# Substitutions in a minibinder against MutT

The starting design was an 83-residue minibinder against the DNA mismatch repair protein MutT from Actinomycetota, whose sequence here may represent a single domain.

Target sequence: MTPAARRLGAPRAVRVCAGVGGRPLEVEGSEISAVRESWLVEDSWWSEQPLRRRYWELVTIEGGDLVVFRDLVGGGWFRHR

Starting binder sequence: HRSAREILRETMRAARKYPNAPQVIIPISKKESEEFRRRMKEEPIEREELAKVLEKENFHIILIESEGSKSEYVLLKKIPKNQ

Predicted complex (target, then binder):
């Protein structure tokens, strides 16, 4: 059983509808009004367990902020915060 | 443009010069980043040399490319001690 501390920093899988170039248009049913920033993170790219993620800092039409990423190795989408 | 080898040397020098910094940022161009990424995949001796310096100075290396700003970085980040 995970204590109350939870697994801090662990990403949660989320459903993302993406458009041209992989730009998120909707995250878990919330429509995206703007992309504040996007960036690529690569780590251990030479190893058997590379990390490659495209991060997106997004604003919903309600004005909420969220950060998601696409895991470019496995293909899934995750919420960072 | 700096070659991948020059970026490698600059990275190692920065790690040794700032041993107490929580992070060190080395701006690079997109072309420099592509060449550095490829070189670290293809040249294990140079990769091991970098890894030894980073391990000694307790740094983790991450490459970051920002789509909108045209800026790219080598980020050296201190490895925190886990409990």
């Amino acid at each position: 059983m995970t204590p109350a501390a939870r697994r801090l920093g662990a990403p949660r899988a989320v459903r993302v509808c993406a458009g041209v170039g992989g730009r998120p248009l909707e995250v878990e049913g919330s429509e995206i009004s703007a992309v504040r920033e996007s960036w690529l993170v690569e780590d251990s790219w030479w190893s058997e367990q590379p990390l490659r993620r495209r991060y997106w800092e997004l604003v919903t039409i309600e004005g909420g902020d969220l950060v998601v990423f696409r895991d470019l190795v496995g293909g899934g989408w995750f919420r960072h915060r | 443009h700096r070659s991948a080898r020059e970026i490698l040397r600059e990275t190692m020098r920065a790690a040794r010069k700032y041993p107490n910094a929580p992070q060190v940022i080395i701006p690079i161009s997109k072309k420099e980043s592509e060449e550095f990424r490829r070189r670290m995949k293809e040249e294990p001796i140079e990769r091991e040399e970098l890894a030894k310096v980073l391990e000694k100075e307790n740094f983790h290396i991450i490459l970051i490319e920002s789509e909108g700003s045209k800026s790219e970085y080598v980020l050296l980040k201190k490895i925190p001690k886990n409990q």

The binder's second strand and following loop lay along a target strand, with binder L63, E65 and E67 pairing backbone to backbone with target E42, L40 and S38, respectively. Binder F36, R37, M40 and L63 gathered around target loop residue W45, while binder K41 and R47 met the neighbouring W46. Salt bridges joined binder R37 to target E42 and binder E67 to target R54.

All structures and binding outcomes here are predictions, unsupported by affinity measurements. Each mutant was compared with the reference, the best design up to that point.

## R37W

R37W, in helix 2, was predicted to impair binding. The arginine had paired with target E42 and hydrogen-bonded to the target W45 backbone, whereas the mutant could not be placed reliably. Trading a flexible cation for a bulky neutral ring probably sacrificed those interactions.

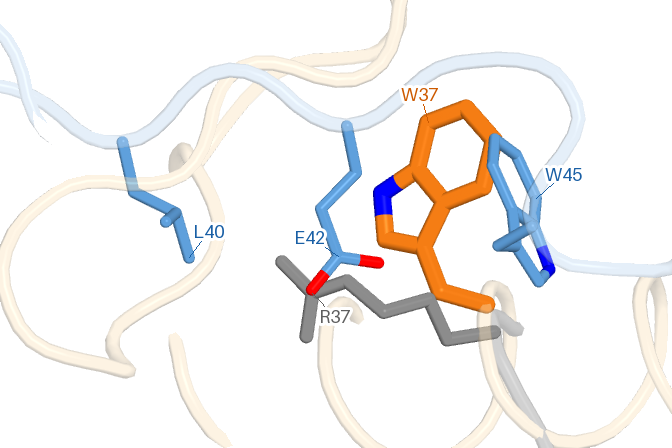
R37W laid onto the reference pose, with the old side chain gray, the new one orange, and target L40, E42 and W45 blue. Here and below, any dashes link polar atoms that lie close in one sampled model; the description keeps to bonds found in a majority of the models.

## G68K

The G68K mutant was expected to be a far stronger binder. The loop glycine had only grazed target S38. Lysine rested against target E37, and both it and binder E67 gained backbone hydrogen bonds with that residue. A less flexible loop and a positive charge near the acid may both have helped. This mutant became the reference.

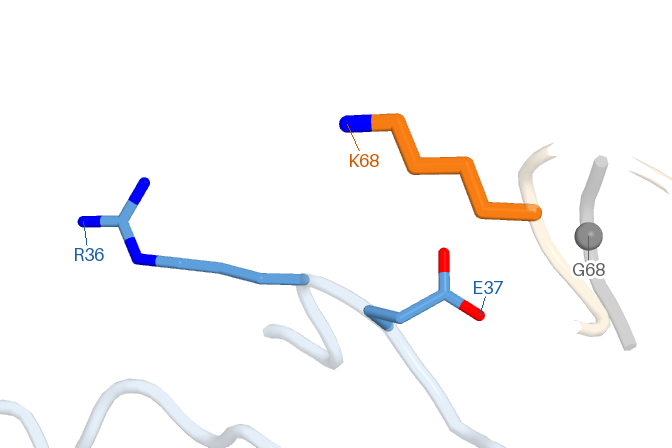
G68K beside target R36 and E37.

## S66N

In strand 2, S66N was predicted to destabilize the complex. Asparagine kept serine's hydrogen bond to target E37, but binder E67 and K68 lost their contacts with that glutamate. The larger side chain may have displaced the adjoining loop.

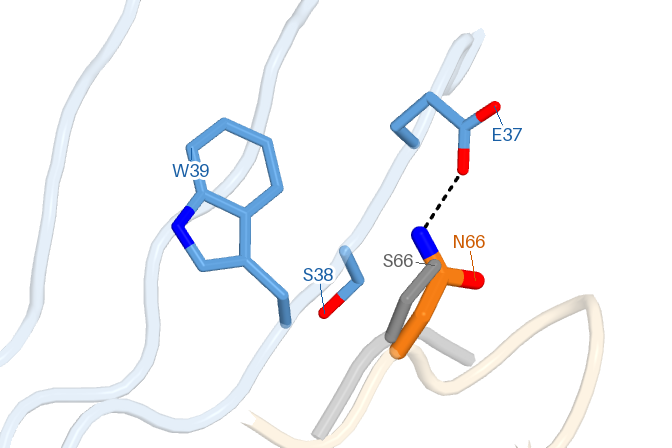
S66N with target E37, S38 and W39.

## K77R

Weaker binding was predicted for K77R. Neither side chain at this strand 3 position touched the target consistently, and binder K68 gained a hydrogen bond to the target R36 backbone. The contacts did not explain the decline.

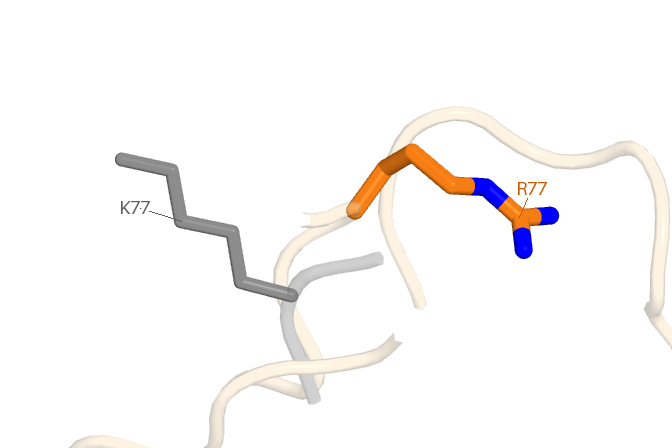
K77R, with no target residue near enough to draw.

## E65H

E65H was predicted to be tolerated, with binding about unchanged. Both residues paired with target L40 through the backbone, which plausibly made the side chain less important. The reference kept E65.

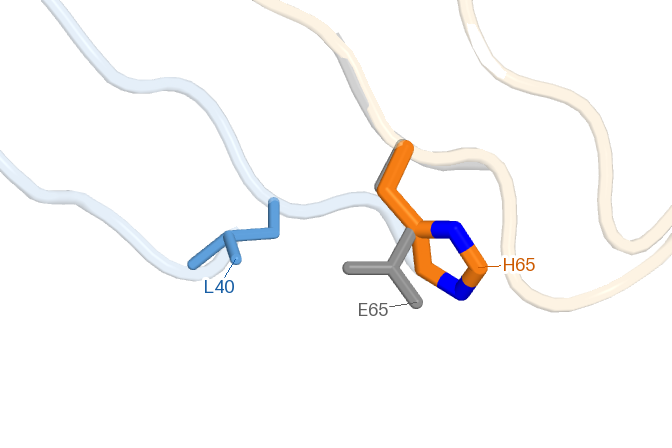
E65H next to target L40.

## L63R

L63R was predicted to be severely damaging. Leucine had paired with the target E42 backbone and pressed against target W45; with arginine, no dependable binding arrangement emerged. A long, charged side chain probably suited this hydrophobic cluster poorly.

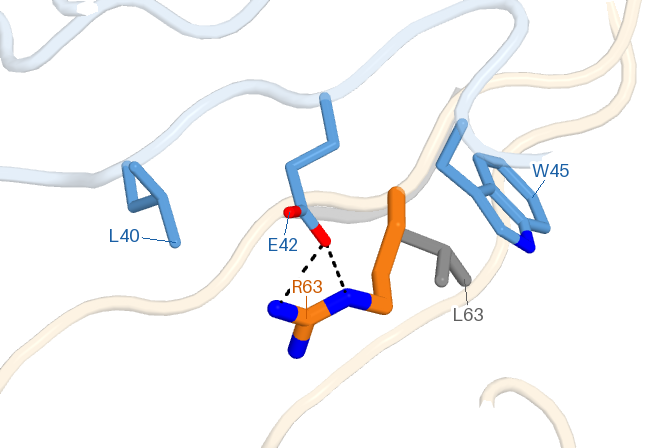
L63R among target L40, E42 and W45.

## L63P and S69A

Together, L63P and S69A were predicted to impair binding greatly. Binder L63 had engaged target E42 and W45, while binder S69 had only brushed target E37. The mutant's placement was uncertain. Proline lacks the amide hydrogen used in strand pairing, making it a plausible cause, although neither substitution was tested alone.

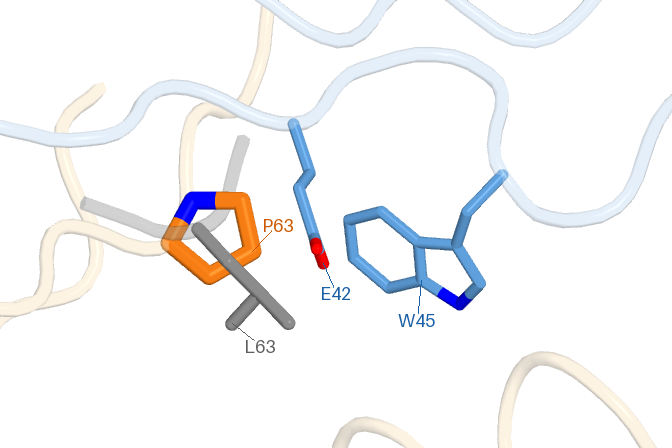
L63P with target E42 and W45.

## I61F and E67L

A much weaker binder was expected from I61F with E67L. Binder I61 had lightly touched target D43 and W46, and binder E67 had hydrogen-bonded to target E37 and S38. No convincing complex was obtained for the mutant. Crowding by the ring or loss of a polar loop residue could have contributed, but their effects could not be separated.

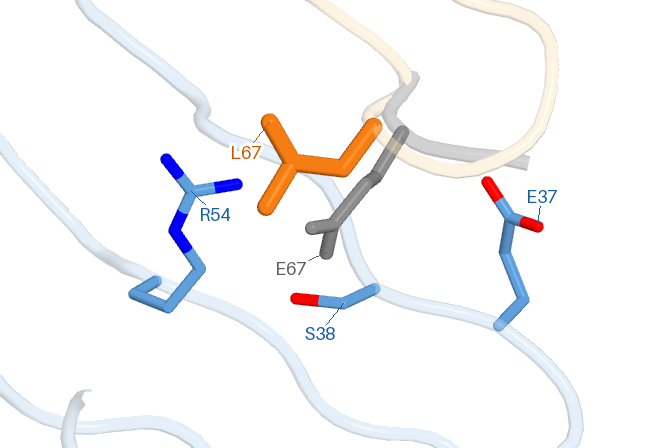
E67L near target E37, S38 and R54.

## M40F and L63E

Combining M40F with L63E was predicted to destabilize the complex sharply. Both original residues had leaned on target W45, with the methionine also reaching W46, and the mutant had no reliable position on the target. A rigid ring and a carboxylate may each have disturbed this cluster, the latter perhaps also repelling target E42.

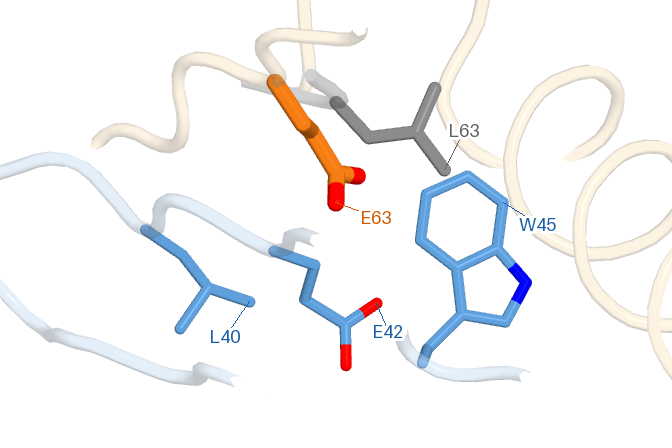
L63E laid onto the reference pose, with target L40, E42 and W45.

## K68Q

K68Q was expected to yield a weaker binder. Glutamine still lay against target E37 but lost the backbone hydrogen bond, and binder K41 lost contact with target W46. This suggested that lysine offered more than bulk, possibly through its charge.

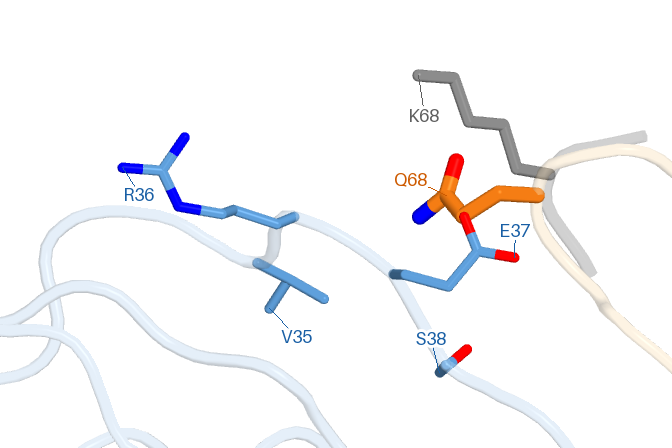
K68Q alongside target V35, R36, E37 and S38.

## R37K

R37K was predicted to improve binding. Lysine preserved the salt bridge to target E42, the backbone hydrogen bond with target W45 and the packing against both. Retaining the charge probably distinguished it from tryptophan, but the contacts did not reveal its advantage over arginine. R37K joined G68K in the reference.

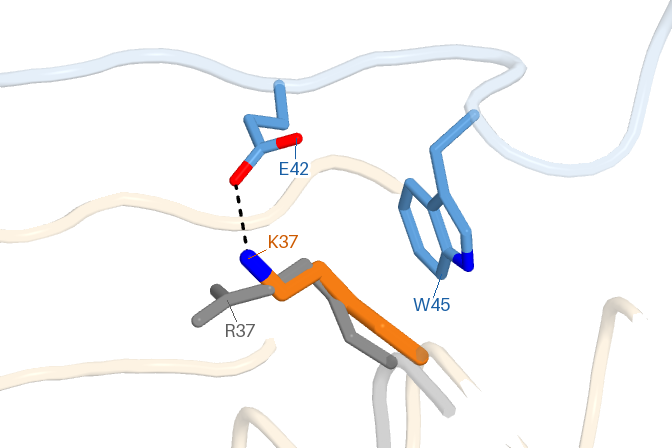
R37K with target E42 and W45.

## L63K

A large loss of binding was predicted for L63K. Where leucine had held target E42 and W45, the lysine mutant gave no trustworthy interface. As with arginine, the cost of placing a charge in the hydrophobic cluster seemed to outweigh any attraction to target E42.

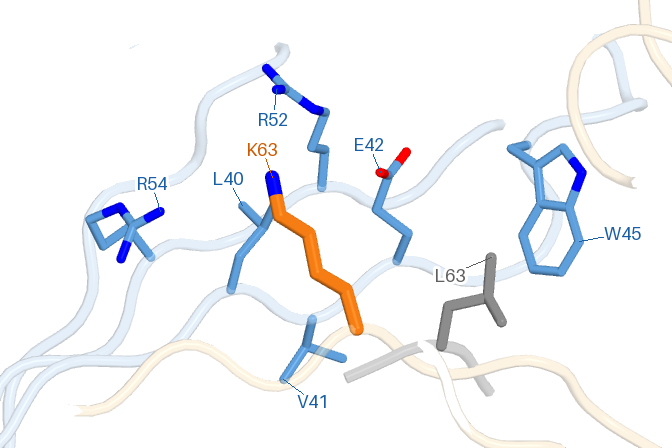
L63K laid onto the reference pose, with target L40, V41, E42, W45, R52 and R54.

## A51L and I62M

The pair A51L and I62M was predicted to be advantageous. In helix 3, alanine had made no lasting target contact, whereas leucine reached target W46. In strand 2, methionine settled against target V41 and D43, which isoleucine had only skimmed, and binder I64 also gained contact with V41. Broader hydrophobic coverage probably helped, though neither substitution could be credited alone. Both were carried into the reference.

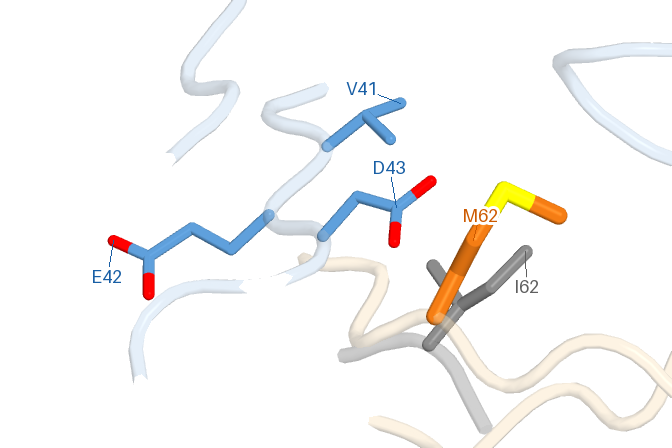
I62M beside target V41, E42 and D43.

## L63I

L63I was predicted to impair binding. Isoleucine maintained the pairing with target E42 and the contact with target W45, but binder K37 no longer packed against E42, nor binder I61 against target W46. Branching closer to the backbone may have shifted these neighbours.

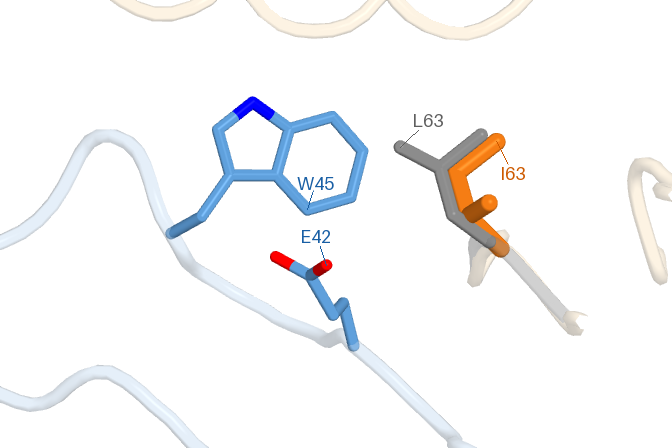
L63I near target E42 and W45.

## E67P

E67P was predicted to be damaging. Glutamate had hydrogen-bonded to target S38 and formed a salt bridge with target R54. Proline made only glancing contact with target S38, W39 and R54, although binder K41 gained packing against target W45. Proline's inability to donate a backbone hydrogen bond probably frayed the end of the strand pairing.

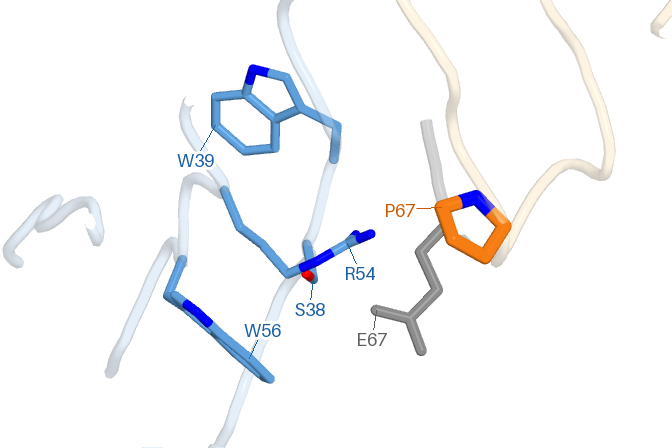
E67P with target S38, W39, R54 and W56.

## L63F

The L63F mutant was expected to be a far weaker binder. Phenylalanine retained leucine's contacts with target E42 and W45, but binder F36 came away from W45 and binder I64 from target V41. The ring probably crowded the cluster, suggesting that hydrophobicity alone was insufficient here.

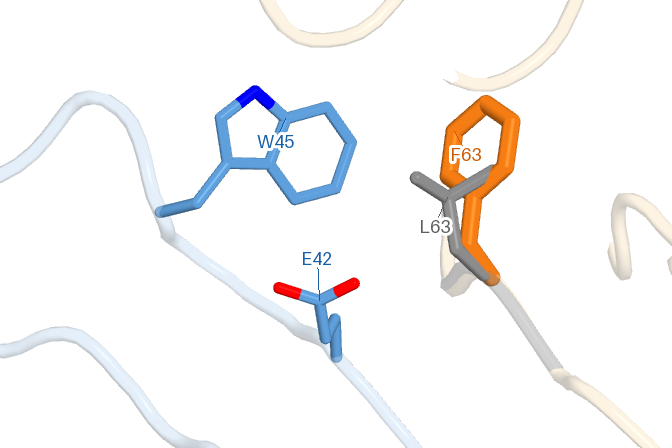
L63F next to target E42 and W45.

## E67S

Predicted binding was essentially unchanged by E67S. Serine kept the backbone pairing with target S38 and replaced the salt bridge to target R54 with a hydrogen bond, while binder K41 gained contact with target W45. Set beside E67P, this suggested that hydrogen bonding mattered more here than negative charge. The reference kept E67.

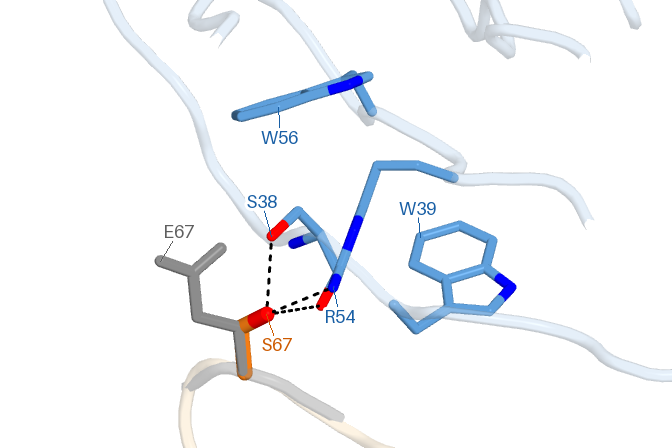
E67S with target S38, W39, R54 and W56.

## The final design and what the target favors

The best design carried R37K, A51L, I62M and G68K. Its interface was modelled with confidence, and it was expected to be a far stronger binder than the start.

Final binder sequence: HRSAREILRETMRAARKYPNAPQVIIPISKKESEEFKRRMKEEPIEREELLKVLEKENFHIMLIESEKSKSEYVLLKKIPKNQ

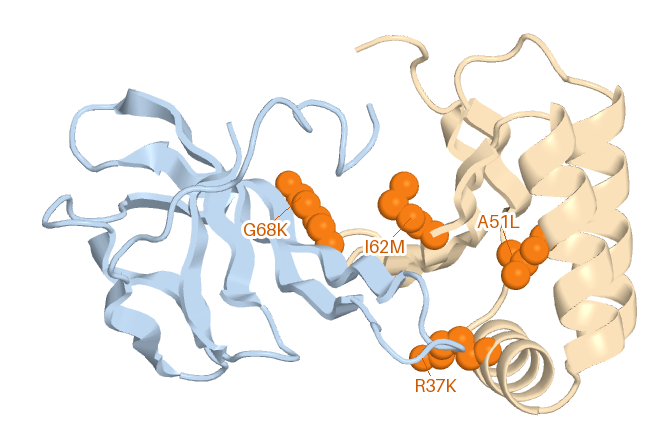
The whole final complex, with the target pale blue, the binder pale orange and side chains that differ from the start as orange spheres.

The predictions favored backbone pairing from binder positions 63, 65 and 67 to target E42, L40 and S38. Position 65 accepted glutamate or histidine, and position 67 glutamate or serine, either of which reached target R54. Position 63 was more demanding, with leucine preferred over every alternative tried.

They also favored hydrophobic cover, with binder F36, M40 and L63 around target W45, binder M40, L51 and I61 against target W46, and binder M62 and I64 over target V41. Near the target's acids, lysine was preferred at binder position 37, beside E42, and serine at 66, beside E37. Lysine at binder position 68 brought the largest predicted gain, although its contact with target E37 did not persist in the final model.

The predictions argued against charge, an aromatic ring or beta-branching at binder position 63, proline along the paired segment, and tryptophan at 37. Even S66N and K77R were disfavored, so chemical similarity alone did not make a substitution safe.